Side-chain swaps in a nanobody against a bacterial Rieske domain-containing protein

The target, a bacterial Rieske domain-containing protein: MKKKNRREFLSTSAKGLGLFVAGGSMIQFLNACSKDENPVSSEPKSFSIDISDSKYSALQNIGGTIALSASDLSGLPDNGIFLIRTSNTEITVLSRTCSHQACQVGPFNGSIATCPCHGSAFNTTGAAVKGPATGSLRKYNSTLSGNMLTFTI

The starting nanobody, numbered sequentially along its chain: QVQLVETGGGLVQTGGSLRLSCKASGRTFSTGSMGWFRQAPGKERDFVAKIWWRSGYTTYADSVKGRFTISRDNASNMVYLLMNNLKPEDTAVYYCAASLRSYAVDDDEDEFDYWGQGTQVTVSS

Folding the sequences together gives this model.
Amino acid sequence: MKKKNRREFLSTSAKGLGLFVAGGSMIQFLNACSKDENPVSSEPKSFSIDISDSKYSALQNIGGTIALSASDLSGLPDNGIFLIRTSNTEITVLSRTCSHQACQVGPFNGSIATCPCHGSAFNTTGAAVKGPATGSLRKYNSTLSGNMLTFTI
Amino acid sequence: QVQLVETGGGLVQTGGSLRLSCKASGRTFSTGSMGWFRQAPGKERDFVAKIWWRSGYTTYADSVKGRFTISRDNASNMVYLLMNNLKPEDTAVYYCAASLRSYAVDDDEDEFDYWGQGTQVTVSS
């Protein structure tokens, strides 16, 4: 299956180092209580977007941005994501969940996106540039090959 | 309305090769993807390979990487699956599928709106 098994975790994701519990140390379930629970999905989802479609034409220019809502692509986080063409070879994928109080950050106007709830603002790297937010927007791993954008949330 | 018709299935010995074809008719695709799925007896239908119509980008299930090649011919609305070094585990009904969306999520069957009737591939030892 495409999502990682525990074994790959042992080698690759810090926690996989560890979870071969034939029995159980059910105890490993100390963790199960709360640590890796995702309220919407417990497993990463892989998305693929053909950015040659005219819907994504802004991404053909460096600095171009697209704001997507959960209704635009099935399976996105509730507040959606940004797609930002950051170089000839890279599209950066950021959460639209404001780092202050989880409001949806509005679309970019130029190089700045603003959260409407309390006026926090973020640049195209996701860094907060105006409070009250101080943390960066979550960044998701992405790969661009030609016109095919792939990312995992 | 899109219709998909698979051909090229049959019986082949282990280590052999087979080429499946899928003709899409009803409309010309300008975006989206086409792919192949397979269902072995008693098992759920599994993803095999997908090709994006406009970009030509391909993806493959791990179990077939390096052995199977998906390709397309935009002019004739054809998608092909070249299967080399076939194994008994490749025995299944193979289905062609199509989606008109410019994106995809992991849950591959649900993203495809159009399906062929399937063609049987049997790999003997």

All structures and binding outcomes here are computed predictions, with no measured affinities behind them.

1. What does Y103V do in the binder's CDR3? It is expected to enhance affinity, and the variant becomes the reference. Tyr103 rests against the target's Ile49 and Leu73; valine keeps both and adds Tyr56, suggesting that a compact, branched side chain suits this hydrophobic patch. In CDR2, the binder's Trp52 gains contact with the target's Ser48, Ser55 reaches Met148, and Arg54 forms a hydrogen bond to Ser52.

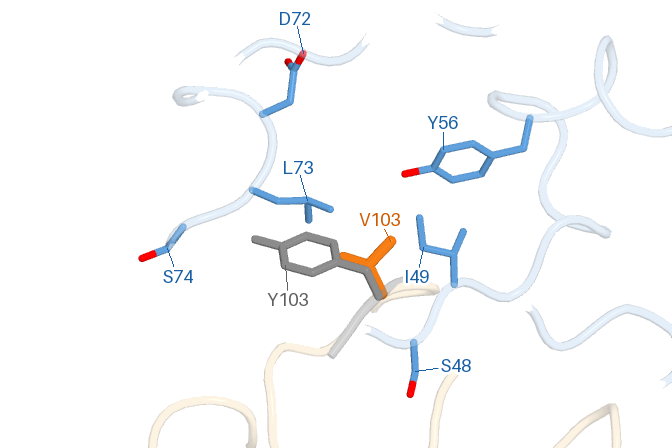
Y103V with the old side chain in gray, the new one in orange and target residues, including Ile49, Tyr56 and Leu73, in blue. Each close-up shows one of several predicted models, with close polar atoms joined by dashes; the discussion ignores those that don't recur across predictions.

2. How does S55T, in CDR2, fare on top of that? A large gain in affinity is predicted, so the reference now carries both swaps. Serine touches only the target's Met148, whereas threonine also meets Asp50 and Asn147, its extra methyl group probably filling spare room. The binder resettles: its Arg54 trades a packing contact with the target's Ser52 for a hydrogen bond to that residue's backbone, and its Asp108 forms a salt bridge with the target's Arg7.

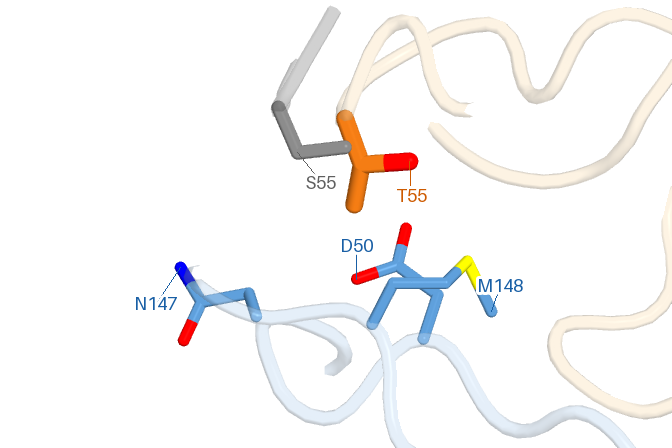
S55T beside the target's Asp50, Asn147 and Met148.

3. What follows from D107F in CDR3? The swap is predicted to be very damaging and is dropped. Neither side chain touches the target consistently, so the effect is presumably indirect. The binder moves, and its Asp106 gains contacts with the target's Ser46 and Phe47 but loses its side-chain bond to the Ser46 backbone. The binder's Thr55 also parts from Asp50, and the Arg7 salt bridge breaks.

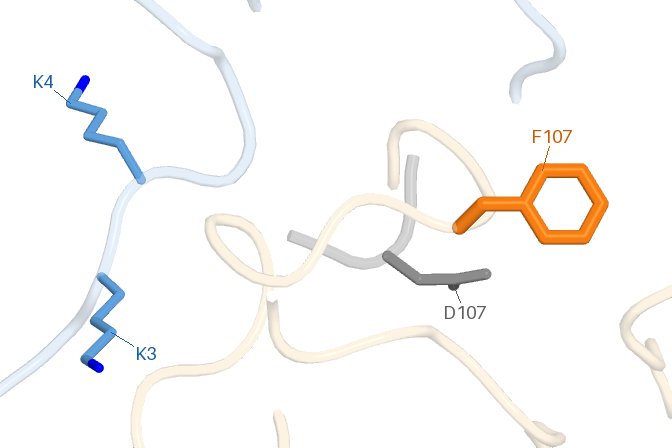
D107F with the target's Lys3 and Lys4.

4. How does the binder respond to V105D in CDR3? Affinity is expected to fall sharply, and Val105 stays. Valine lies against the target's Lys45 and Phe47, while the aspartate variant cannot be placed reliably on the target. Putting a charge against the phenylalanine ring probably costs more than the nearby lysine can repay.

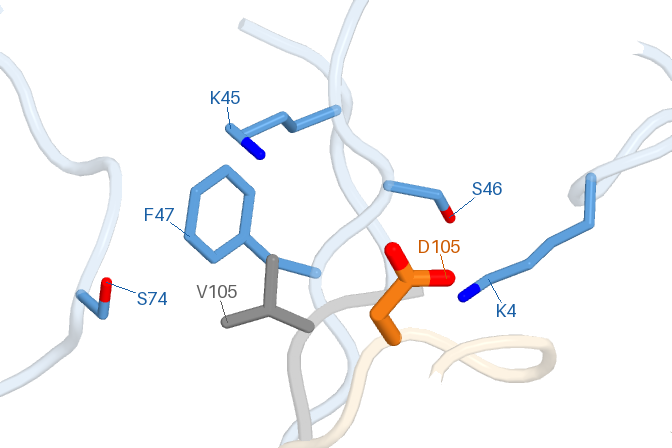
V105D laid onto the earlier design's pose, with the target's Lys45, Ser46 and Phe47.

5. What comes of Y57F in CDR2? It is predicted to be tolerated, with essentially no change, and the reference keeps tyrosine. Both rings contact the target's Met148 and Thr150, which suggests that the hydroxyl adds little.

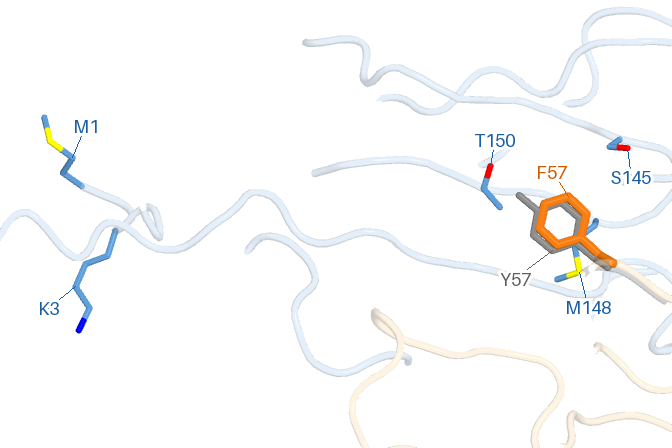
Y57F beside the target's Met148 and Thr150.

6. What is the effect of D106L in CDR3? It is expected to reduce affinity greatly and is not kept. The binder's Asp106 holds the backbone of the target's Ser46 twice, through its own backbone and through its side chain. Leucine cannot make the side-chain hydrogen bond, a plausible reason why no dependable binding arrangement emerges.

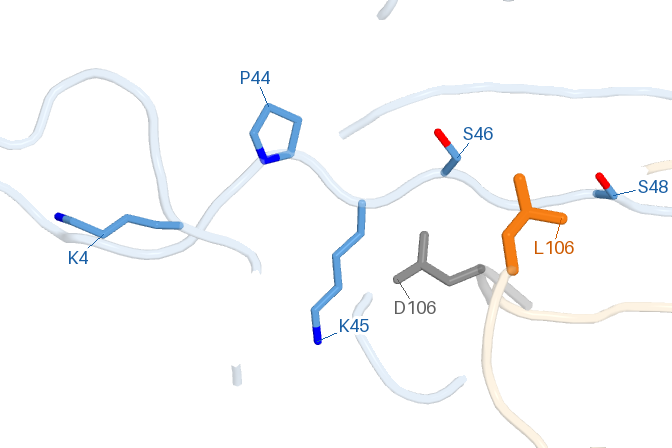
D106L near the target's Pro44, Lys45 and Ser46.

7. How does D107N, in CDR3, compare with the reference? The prediction is neutral, so the reference stands. Like aspartate, asparagine has no lasting contact with the target. The binder shifts and its Asp108 loses the target's Arg7, so that salt bridge appears dispensable. Set beside D107F, this suggests that a small polar residue matters more here than a negative charge.

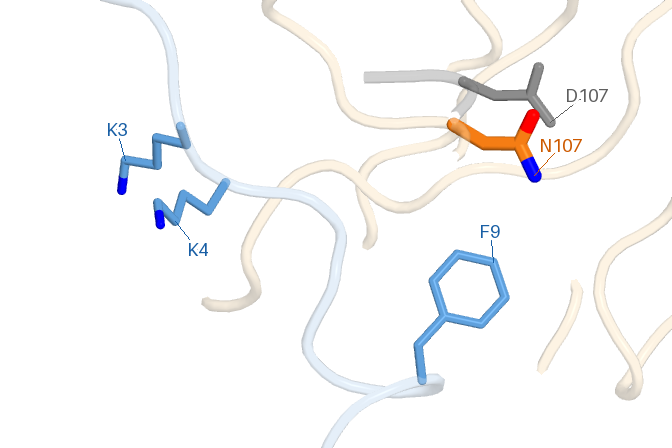
D107N with the target's Lys3, Lys4 and Phe9.

8. What happens with W52F in CDR2? A steep loss of affinity is expected, and Trp52 remains. Phenylalanine keeps tryptophan's contacts with the target's Ser48 and Met148 and even adds Asp50. However, the binder repositions, losing the Asp106 side-chain bond to the target's Ser46 and the Arg7 salt bridge. The larger ring may be what holds the binder at a favorable angle.

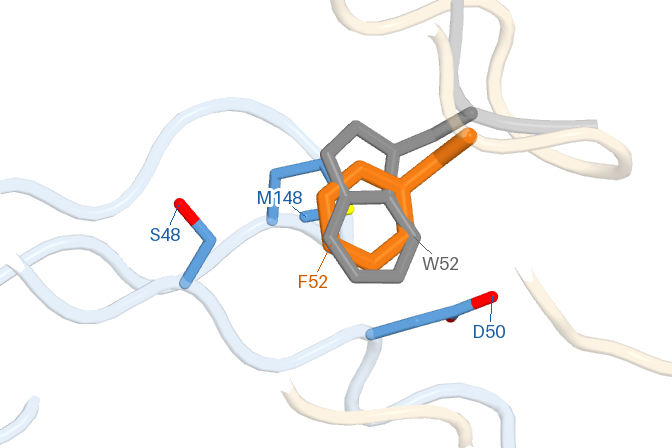
W52F beside the target's Ser48, Asp50 and Met148.

9. Where does D106Y leave the design? This CDR3 swap is predicted to be highly damaging and is discarded. Tyrosine preserves the backbone pairing with the target's Ser46, leans on Lys45 and Ser46, and hydrogen bonds to the Pro44 backbone. These additions apparently cannot replace aspartate's side-chain bond to the Ser46 backbone, and the binder's Thr55 slips off the target's Asp50 as the complex adjusts.

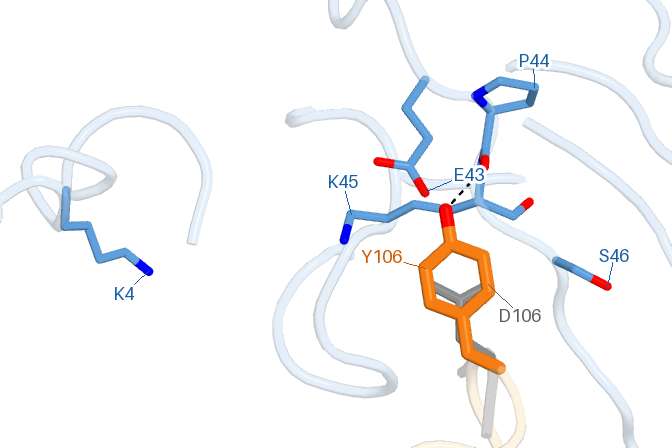
Target residues Pro44, Lys45 and Ser46 around D106Y.

10. What does W52L bring in CDR2? Much weaker binding is predicted, leaving the reference unchanged. No convincing placement is found for the variant. Leucine is hydrophobic, but probably lacks the broad, flat face that tryptophan lays over the target's Ser48 and Met148.

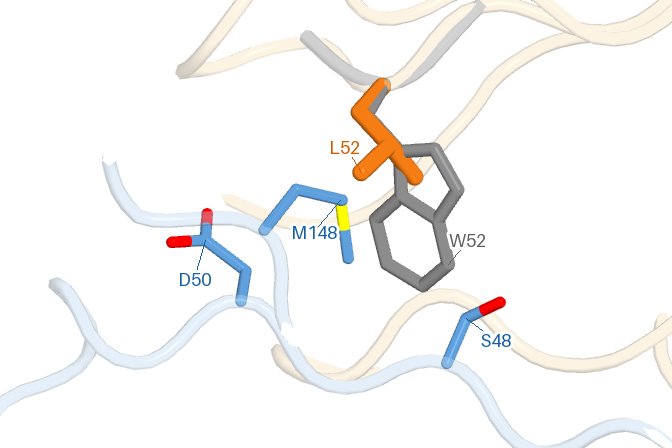
W52L laid onto the earlier design's pose, with the target's Ser48, Asp50 and Met148.

11. And W52V, at the same position? It too is expected to reduce affinity severely and is set aside. Valine is shorter still, and how this variant would sit on the target is unresolved. Together, the three replacements suggest that the surface at the target's Ser48 and Met148 calls for tryptophan's full size.

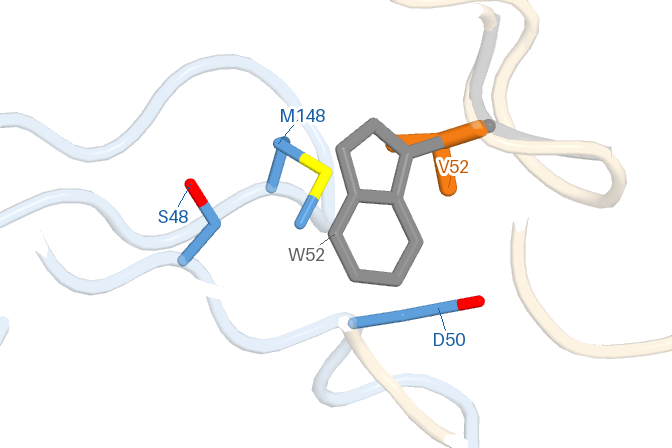
W52V laid onto the earlier design's pose, near the target's Ser48, Asp50 and Met148.

12. How does R54L play out in CDR2? The predicted damage is large, so Arg54 is retained. Arginine hydrogen bonds to both the side chain and the backbone of the target's Ser52, whereas leucine only grazes Ser52 and Asp50. The binder moves, giving up the contact between its Thr55 and the target's Asp50 as well as the Arg7 salt bridge. This polar loop seems to need a long hydrogen-bond donor.

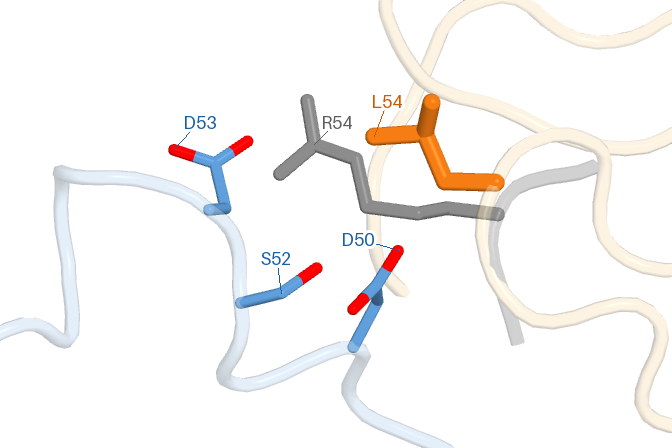
R54L with the target's Asp50, Ser52 and Asp53.

13. What about D106R in CDR3? A major drop in affinity is expected, and the swap goes no further. The variant has no trustworthy bound position. Arginine donates hydrogen bonds where aspartate accepts them, so it probably cannot reproduce the bond to the target's Ser46 backbone, and its charge may be unwelcome near the target's Lys45.

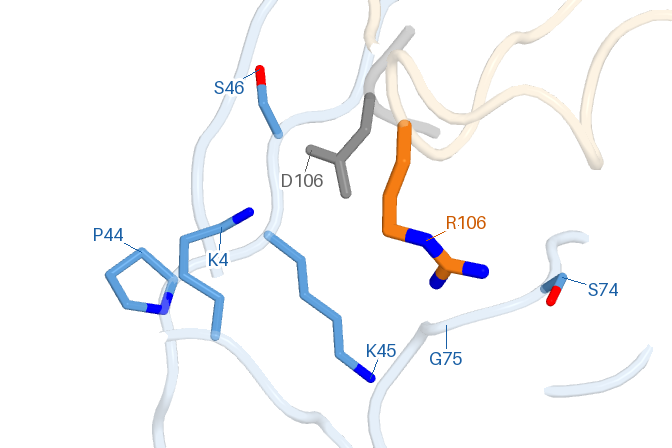
D106R near the target's Pro44, Lys45 and Ser46.

14. What results from T31L in CDR1? It is predicted to be strongly damaging, and threonine stays. Thr31 touches the target's Asp53, but leucine finds no consistent partner, perhaps being too bulky and nonpolar for this acidic spot. The binder's Arg54 gains salt bridges with the target's Asp50 and Asp53 while losing its bond to the Ser52 backbone. The contact from the binder's Thr55 to Asp50 and the Arg7 salt bridge also go, so new charge pairs alone do not assure a better prediction.

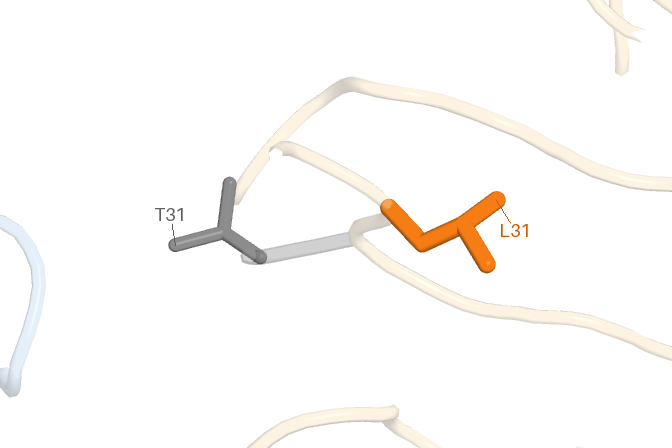
T31L with the old binder laid onto the new pose and no target residue close enough to be drawn.

15. What does A104G mean for the design? This CDR3 swap is expected to reduce affinity substantially and is not adopted. Glycine keeps alanine's backbone hydrogen bond with the target's Ser48, so the local contact does not explain the result; added loop flexibility might. As the binder shifts, its Asp106 exchanges the side-chain bond to the target's Ser46 backbone for one to Ser48, its Thr55 leaves Asp50, and the Arg7 salt bridge opens.

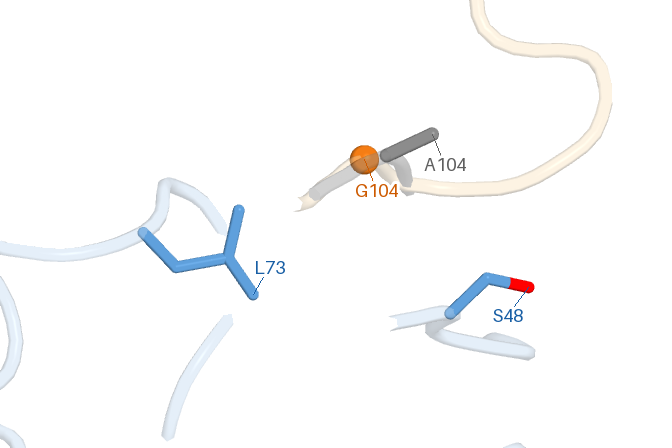
A104G beside the target's Ser48 and Leu73.

16. How does D106T turn out in CDR3? Predicted affinity falls a long way, and Asp106 is kept. Threonine maintains the backbone pairing with the target's Ser46 and nestles against that residue, but its side chain bonds to Ser48 instead of the Ser46 backbone. The displaced binder also loses the Thr55 contact with the target's Asp50 and the Arg7 salt bridge. None of the four replacements shows aspartate's side-chain bond, making its loss a likely common cause.

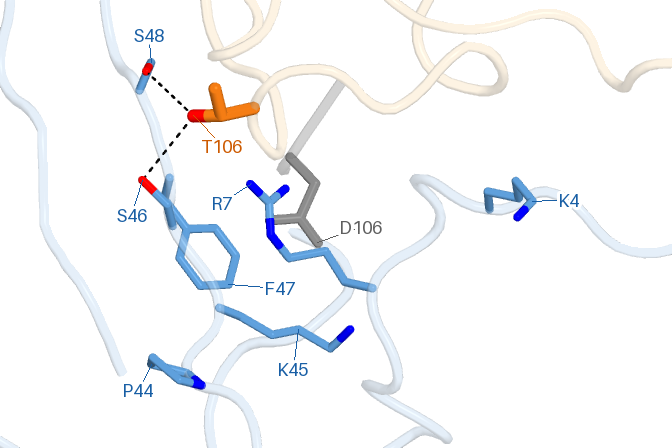
D106T with the target's Lys45, Ser46, Phe47 and Ser48.

The best design overall carries Y103V/S55T and is expected to bind far more tightly than the start, although its modelled interface is only moderately certain.

Its sequence: QVQLVETGGGLVQTGGSLRLSCKASGRTFSTGSMGWFRQAPGKERDFVAKIWWRTGYTTYADSVKGRFTISRDNASNMVYLLMNNLKPEDTAVYYCAASLRSVAVDDDEDEFDYWGQGTQVTVSS

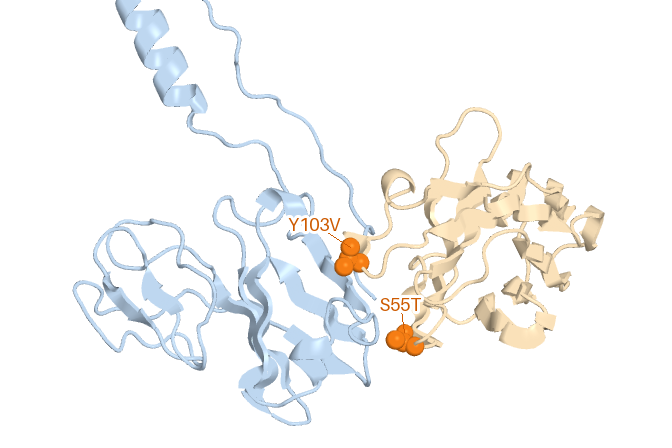
The whole final complex, with the target pale blue, the binder pale orange and the Y103V/S55T side chains as orange spheres.

What, then, does this target want from a binder? The predictions favor a CDR3 that pairs with an exposed strand, the backbones of Ser102, Ala104 and Asp106 bonding to the target's Asp50, Ser48 and Ser46. Along that stretch they favor a compact valine at 103 for the target's Ile49, Tyr56 and Leu73, alanine over glycine at 104, a nonpolar valine at 105 against Phe47, and aspartate at 106 for a second bond to Ser46. Position 107 does best small and polar, and the salt bridge from Asp108 to the target's Arg7 looks optional.

In CDR2, the predictions favor Trp52, Thr55 and either tyrosine or phenylalanine at 57, all gathered around the target's Met148, with Arg54 bonding to its Ser52. In CDR1 they prefer Thr31 beside the target's Asp53. They argue against shrinking the binder's Trp52, charging position 105, replacing Asp106, loosening the loop with glycine, or putting bulky nonpolar side chains at 31, 54 or 107.